Mutating a nanobody against Chlamydiota ribosome hibernation promoting factor

The target is ribosome hibernation promoting factor from Chlamydiota, possibly a single domain of it: MVDKSKFENEGYTLDITGKNLTITDAIKTHVVEKLSKIEKFTNNILEVVVMLEVQKLAHTASIVMKFLHFRIQVHATTVDLYAAIDGAFQKLTKLIRKYKSKLQDHKAKDVSSIDMRVHVLKPIDELEDINDEIEKANLEEELKKYKIPEVVAKETLPLKMLTQDEAIMKLELSGDHFLIYKEEEDQKLKVIYKRDEDHLGIVEIEK

The starting nanobody, numbered sequentially along its chain like the target rather than by an antibody scheme: EVQLVESGGGLVQAGGSLRLSCVASGINISDDVMAWYRQPPGNERDWVATIGIRPFYYADSVKGRFTVSRDNAKNTLYLQMNSLEPEDTATYYCWDDSNKIWGQGTLVTVSS

Computed backbone of the complex, before any changes:
């Protein structure tokens, strides 16, 4: 009566998309096999999205793995698609192992709302087929120099209170170039960012 | 004497549901990459869904209608098919990608 009503870890969705390539059955199986090995190190996966892209000779695999309170994003680019997939999963595995104990204990608290404007850039002309036939070559070339991206969406993201170590972890896990946070120890607003491949910077923002 | 045996196929009206089973014998499928394929009459086999230990990955044509699952205690793979359409008519096959073994198939016919 009670024996099968309490299954935990029922699974998560996987989506694989391709740009300039076909997602073959061999690719599907390879990705699923790699995920099965990672699951031995973590149980709390909610969703995985894999994007595979070929651009000339560059094969890029990008993986977003979502958990309840954070996400991990990695990518790898090689001259071979399967090597790119394997490299991305290798980076993902390293991050999961590095932060395994902290992933369950981390609690970030919201302290205020900050409007983070998301600029989704669209071509100005949604009638491009018709308008492209009316070419004013000299005028269009000069107008390209002054073309201003349009804001098509606005988001509000919560400001997180983090220690420096937590901010480093979140930046590394997200794959983003920067993270805005409030430092737990001194209560100051800070931006942590990737300065170059080997260094991070922390900017203290004045009130 | 390793085999996969599908069952649960049959005739169903559009909008109906069926659950297919694939029982493995001679091997343990608990950690295997398993899949469902289907072969519509007069056509080649098409991929339907793949399951690893936890991830589920579905063909776009069946997303939201079909659910793949596994019962390790019974060494059985399932395919729950809901909101069936006549285009789902096919012979459905179980595939163990880890061992490269096909089942014998079970026929699903969806009538309008």
């Amino acid at each position: 009566m009670v024996d099968k009503s309490k299954f935990e870890n029922e699974g998560y969705t996987l989506d694989i998309t391709g740009k300039n390539l076909t997602i073959t059955d061999a690719i599907k199986t390879h990705v699923v096999e790699k995920l099965s090995k990672i699951e031995k190190f973590t149980n709390n996966i909610l969703e995985v999205v894999v994007m595979l892209e070929v651009q000339k000779l560059a094969h890029t695999a990008s993986i977003v793995m979502k958990f309840l309170h954070f996400r991990i994003q990695v990518h790898a680019t090689t001259v071979d698609l399967y090597a790119a997939i394997d490299g991305a999963f290798q980076k993902l595995t390293k991050l999961i192992r590095k932060y395994k104990s902290k992933l369950q204990d981390h609690k970030a608290k919201d302290v205020s709302s900050i409007d983070m404007r998301v600029h989704v850039l669209k071509p100005i002309d949604e009638l491009e087929d018709i308008n492209d036939e009316i070419e004013k070559a000299n005028l269009e070339e000069e107008l390209k120099k002054y073309k201003i991206p349009e804001v098509v969406a606005k988001e509000t993201l919560p400001l997180k209170m983090l220690t420096q170590d937590e901010a480093i972890m979140k930046l590394e896990l997200s794959g983003d170039h920067f993270l805005i946070y409030k430092e737990e120890e001194d209560q100051k607003l800070k931006v942590i960012y990737k300065r170059d491949e080997d260094h991070l910077g922390i900017v203290e923002i004045e009130k | 004497e390793v085999q996969l045996v599908e069952s649960g196929g049959g005739l169903v009206q559009a909008g109906g549901s069926l659950r297919l089973s694939c029982v493995a014998s001679g091997i343990n499928i608990s950690d295997d990459v398993m899949a469902w394929y289907r072969q519509p009459p007069g056509n080649e086999r098409d991929w339907v869904a793949t399951i690893g230990i936890r991830p589920f990955y579905y063909a776009d044509s069946v997303k939201g209608r079909f659910t793949v699952s596994r019962d390790n205690a019974k060494n059985t793979l399932y395919l729950q098919m809901n909101s069936l359409e006549p285009e789902d008519t096919a012979t459905y096959y179980c595939w163990d990608d880890s061992n490269k073994i096909w089942g014998q198939g079970t026929l699903v016919t969806v009538s309008s």

All structures and binding changes here are computed predictions, not laboratory measurements.

1. With P55->D and F56->T in the nanobody's CDR2 loop, predicted affinity falls sharply. P55 rests against target Y12 and L35, while F56 lies against target E10 and G11 and hydrogen-bonds, backbone to backbone, with target Y12 and L14. The candidate cannot be placed reliably on the target. A charge beside those hydrophobic residues may be costly, but either mutation could be responsible.

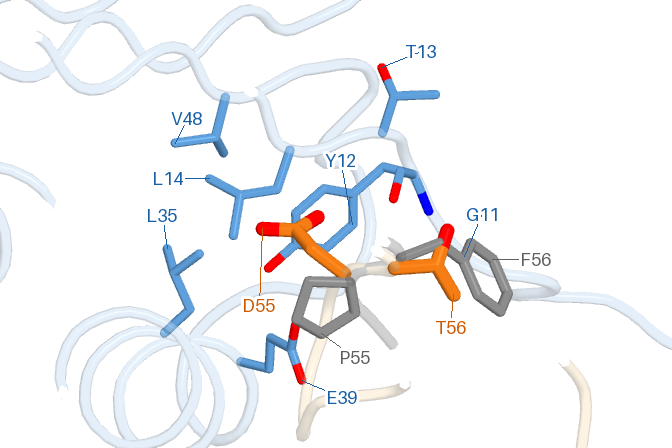
P55->D and F56->T are laid onto the earlier design's pose near target Y12, L14 and L35, with old side chains gray, new ones orange and target residues blue. Only one of the repeated predictions is pictured each time, with dashes for its possible hydrogen bonds; only those that persist from model to model count as bonds in the text.

2. G52->L, also in CDR2, is predicted to perform far worse than the best design so far. The glycine only grazes V32 and S36 on the target's helix, and the leucine version has no dependable pose. A glycine with few contacts can still matter: there may be no room for a side chain, or the loop may need its backbone freedom.

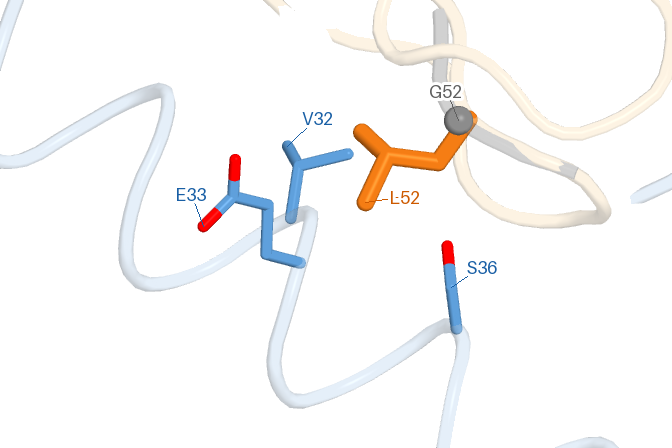
G52->L is laid onto the earlier design's pose beside target V32, E33 and S36.

3. Y57->F in CDR2 weakens predicted binding. The tyrosine lies against target L14, D15, I16 and K28 and hydrogen-bonds to the backbone of I16. Phenylalanine keeps the ring but lacks the hydroxyl, so losing that bond is a plausible cost in this arrangement, though the new pose is too uncertain to confirm it.

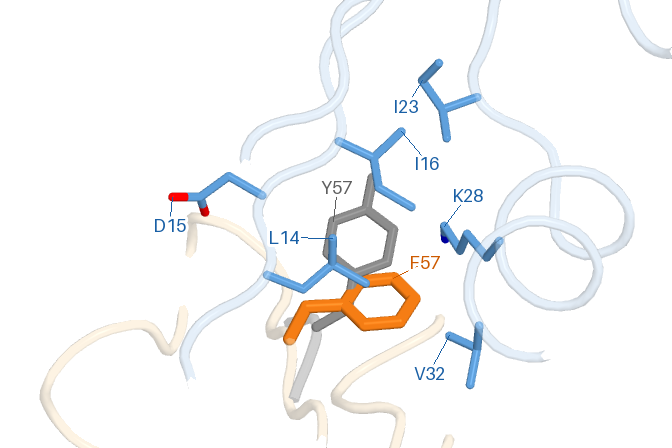
Y57->F is shown with target L14, D15, I16 and K28.

4. F56->K with Y57->E appears, in the model, to impair binding severely. Two neighboring aromatic residues, which together cover target E10, G11 and L14 through I16, become flexible and charged. No convincing complex emerges. Glutamate near target D15 could be unfavorable, but its effect cannot be separated from the lysine's.

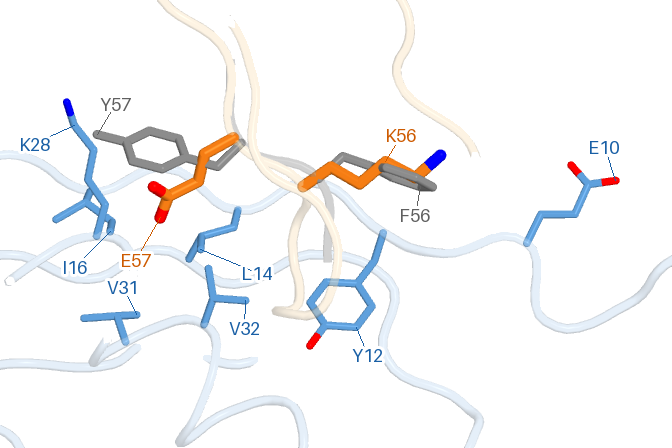
F56->K and Y57->E are laid onto the earlier design's pose near target E10, L14, I16 and K28.

5. From what the model says, P55->I with F56->R likely enhances binding, and both mutations are carried forward. I55 keeps the contact with target Y12, exchanges target L35 for L14 and E39, and makes a backbone hydrogen bond to E39. R56 touches only target E10, giving up the earlier backbone pairing. The nanobody also shifts: its V33 leaves target T29 and V32 for S36, its Y37 loses a hydrogen bond to target D25, its W47 gains contact with D25, and its I53 backbone now bonds to target E39. Isoleucine suits the greasy patch and arginine the acidic neighbor, but neither can be credited alone.

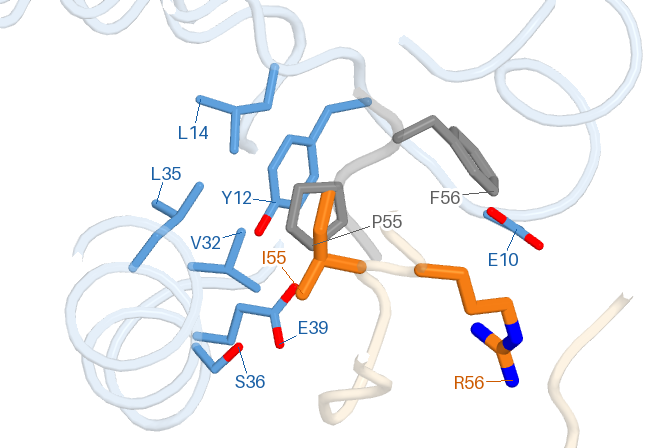
P55->I and F56->R are shown with target E10, Y12, L14 and E39.

6. Per the model, I53->M with Y57->H moves binding far below the best design so far. I53, in CDR2, sits against E39 and K40 of the target's helix, and Y57 now touches target L14, I16, K28 and V32. The candidate has no trustworthy pose. Losing a branched side chain could loosen one contact, and a smaller, more polar ring the other.

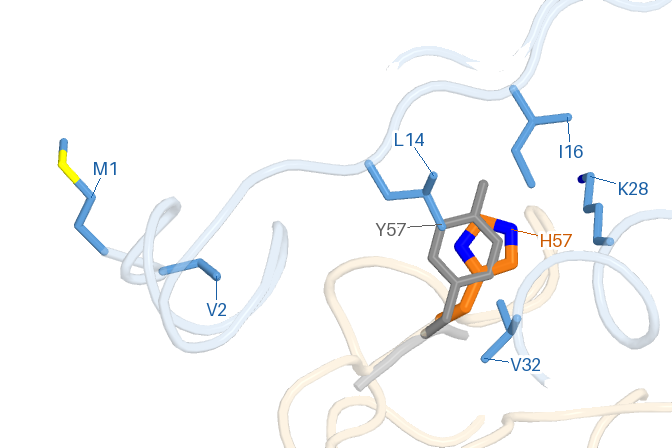
Y57->H is shown with target L14, I16, K28 and V32.

7. If R56->Y and Y57->W are made together, predicted affinity drops steeply. The first removes the positive charge beside target E10, and the second puts a larger ring against target L14, I16, K28 and V32. Lost attraction and crowding are both possible, but the model settles on no pose that would distinguish them.

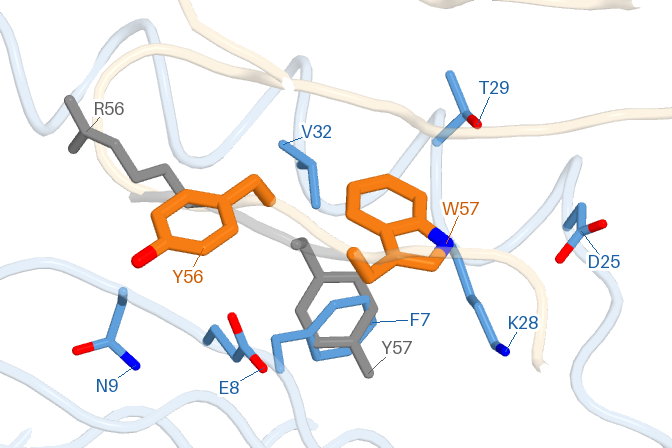
R56->Y and Y57->W are shown with target F7, E8, N9, K28 and V32.

8. R54->N with Y57->V is expected to fall well short of the best design so far. R54, in CDR2, lies against target Y12 and N43 and hydrogen-bonds to the backbone of target N43 and I45, in a loop beyond the helix. Asparagine is probably too short to do the same. Valine also removes the ring at 57, however, and with no reliable pose the cause stays open.

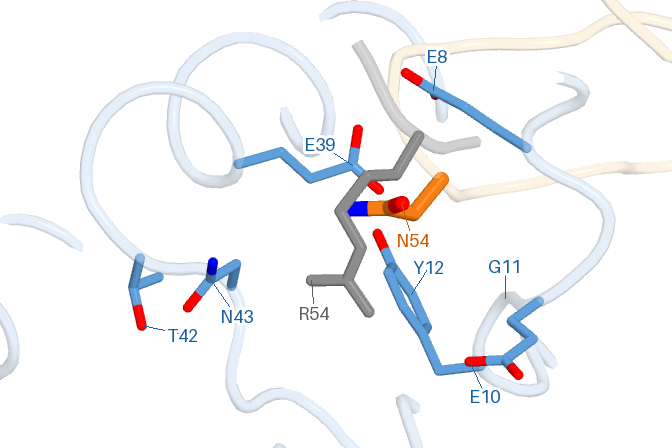
R54->N is shown with target Y12, E39, T42 and N43.

9. R56->K with Y57->L greatly weakens predicted binding. K56 forms a salt bridge with target E10, while L57 keeps target K28 and V32 but loses L14 and I16. The nanobody shifts, bringing its D31 to target K40 and its V33 from target S36 to V32. Its R54 loses both the contact with target Y12 and the hydrogen bond to target N43. The new salt bridge seems not to make up for these losses, which shows why neighbors of a mutation need checking too.

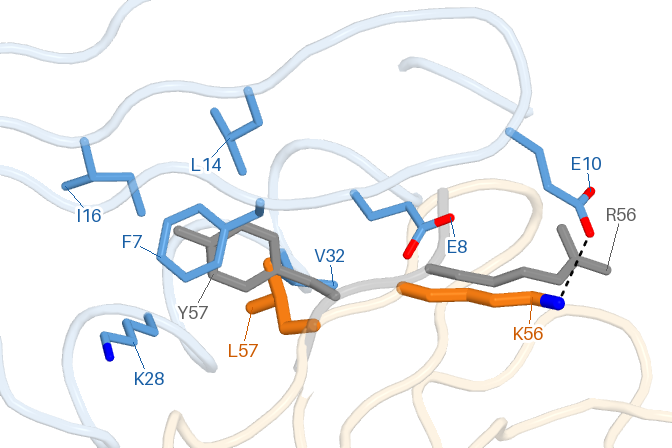
R56->K and Y57->L are shown with target E10, L14, I16, K28 and V32.

10. R56->Y with Y57->F appears to damage predicted binding badly, and leaves the pose uncertain. The charge beside target E10 goes, as does the hydroxyl on the ring facing target L14 and I16. Both candidates carrying Y56 fare poorly, which casts suspicion on it, but both also alter position 57.

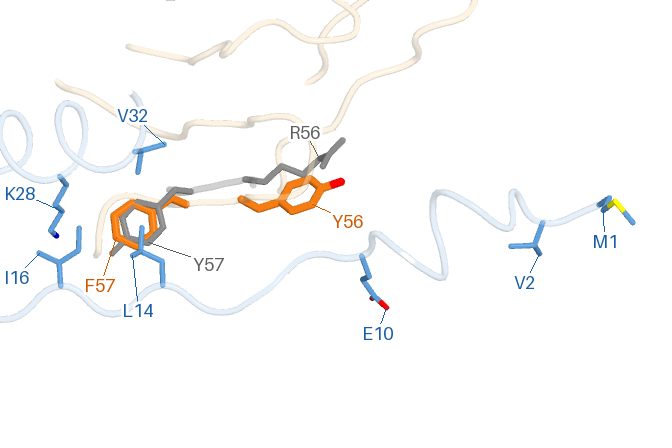
R56->Y and Y57->F are shown with target E10, L14, I16 and K28.

11. The model suggests that G52->S with I55->M greatly diminishes binding. G52 lies just within reach of target S36 and E39, and I55 nestles against target Y12, L14 and E39. No credible pose results. Together with candidate 2, this hints that position 52 tolerates side chains poorly, although methionine may also fit less well than isoleucine.

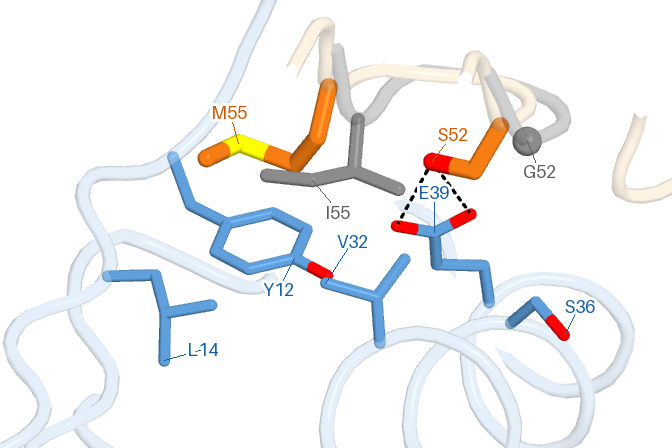
G52->S and I55->M are shown with target Y12, L14, S36 and E39.

12. Per the model, V33->L in CDR1 moves binding upward, and the mutation joins the best design so far. Leucine touches the same target helix residues as valine, E33 and S36. Elsewhere, nanobody I55 gains contact with target V32, and nanobody D97 no longer presses against the like-charged target E33. One extra carbon may seat the nanobody a little better on the helix.

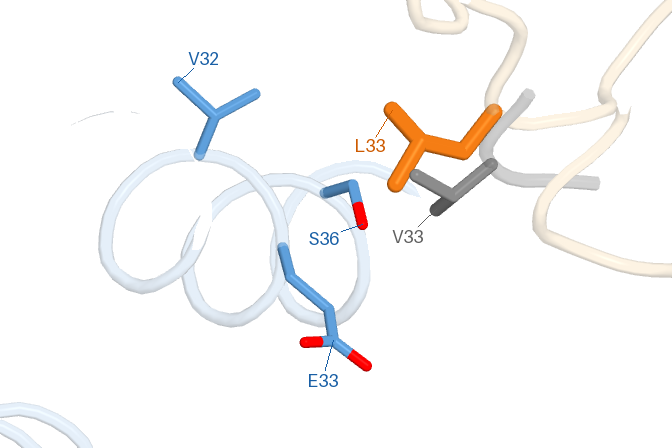
V33->L is shown with target V32, E33 and S36.

13. With I53->N, affinity will probably drop a long way, according to the prediction. The backbone hydrogen bond to target E39 and the contact with that residue survive, but the contact with target K40 disappears. Glutamate and lysine have nonpolar stems beneath their charged tips, and isoleucine likely covers these better than a polar amide can.

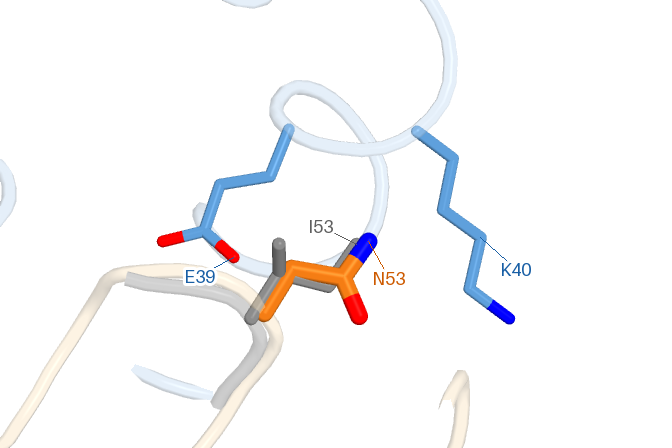
I53->N is shown with target E39 and K40.

14. L33->W is predicted to underperform the best design so far by a wide margin. Tryptophan touches target E33 and S36 just as leucine does, so the contacts do not explain the loss. Comparing valine, leucine and tryptophan suggests that a medium-sized side chain fits here best.

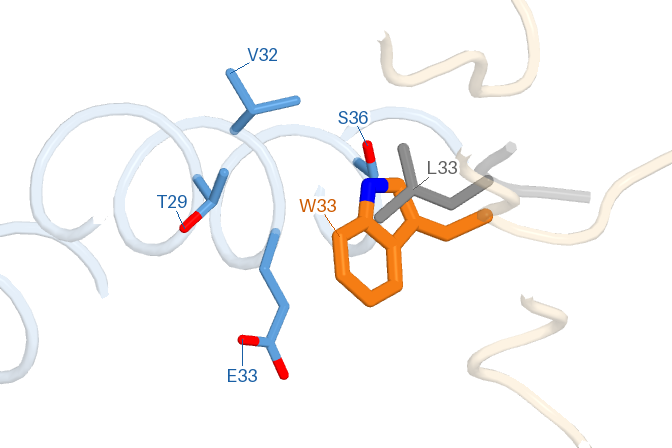
L33->W is shown with target T29, V32, E33 and S36.

15. Y57->A with D97->N, the latter in CDR3, strengthens predicted binding, and both are kept. A57 gives up the tyrosine's contacts with target L14, I16, K28 and V32 and instead meets F7 on a target strand. Nanobody W47 also gains F7, nanobody R54 gains hydrogen bonds to the backbone of target E10, and nanobody I55 loses target Y12 and L14. N97 only brushes target E33, and the like-charge pairing there is gone. Alanine may make room for F7 while asparagine relieves repulsion, but neither is tested alone. Tyrosine at 57 is evidently dispensable in this arrangement, despite the earlier losses.

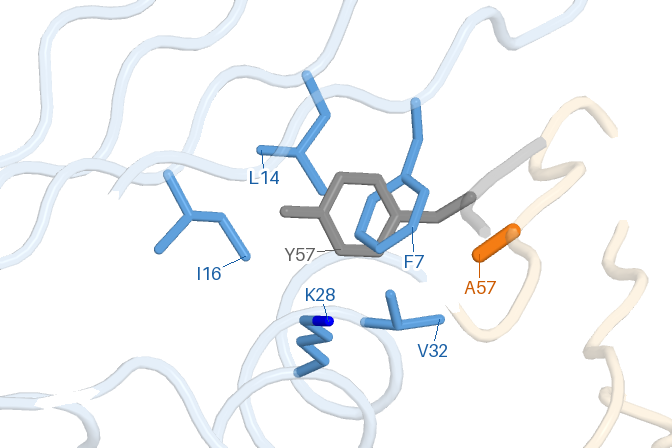
Y57->A is shown with target F7, L14, I16, K28 and V32.

16. R56->S appears to impair modelled binding heavily. In the best design so far, R56 lies against target E10, forms a salt bridge with it, and hydrogen-bonds through its backbone to target N9. Serine merely skims target F7, E8 and N9. Nanobody I55 returns to target Y12 and L14, but nanobody W47 loses target F7 and nanobody R54 loses some of its hold on E10. The arginine seems to help keep this stretch of the target against the nanobody.

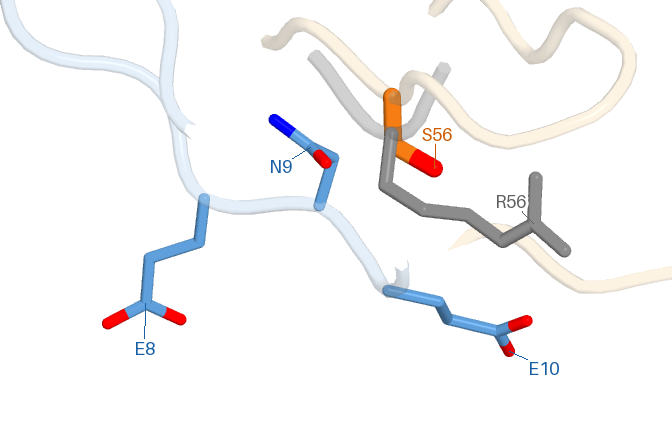
R56->S is shown with target E8, N9 and E10.

The best design overall is candidate 15, carrying V33->L, P55->I, F56->R, Y57->A and D97->N. It is predicted to bind far better than the starting nanobody, and its interface is modelled with confidence: EVQLVESGGGLVQAGGSLRLSCVASGINISDDLMAWYRQPPGNERDWVATIGIRIRAYADSVKGRFTVSRDNAKNTLYLQMNSLEPEDTATYYCWDNSNKIWGQGTLVTVSS

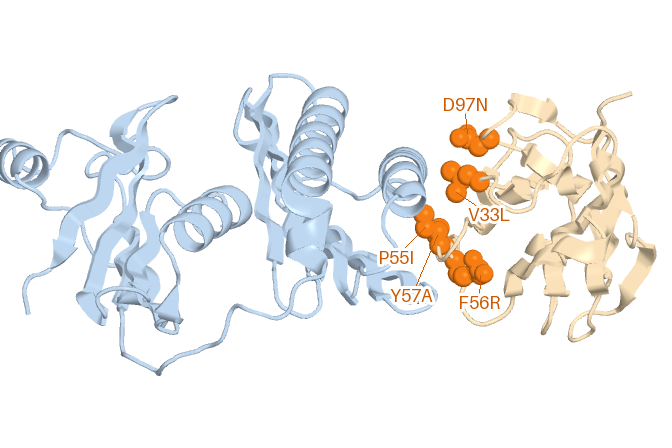
The whole final complex is shown with the target pale blue, the nanobody pale orange and side chains that differ from the start as orange spheres.

The predictions favor a binder whose CDR2 spans the target's helix and the stretch from F7 to Y12. Along the helix they prefer medium-sized aliphatic side chains: binder L33 against target E33 and S36, binder I53 against target E39 and K40, and binder I55 against target V32, L35, S36 and E39. Binder positions 53 to 55 all hydrogen-bond to target E39 through their backbones, and glycine remains the preferred residue at binder 52.

Around target E10, the favored design has two arginines. R54 bonds to the backbone of target E10 and I45, and R56 supplies the salt bridge. Target F7 meets binder A57 and framework W47, which also covers target D25, K28 and T29. Binder D60 and K100 add salt bridges to target K28 and E33 respectively, though neither they nor W47 are tested by mutation. A neutral binder residue at 97 avoids a like charge near target E33, but its support, like that for A57 and I55, comes only from paired mutations.

The clearest things to avoid, each predicted to be very costly alone, are a bulky ring at binder 33, leucine at 52, asparagine at 53 and serine at 56. Position 57 calls for care, since every replacement tried except alanine comes with weaker predicted binding, usually alongside a second mutation.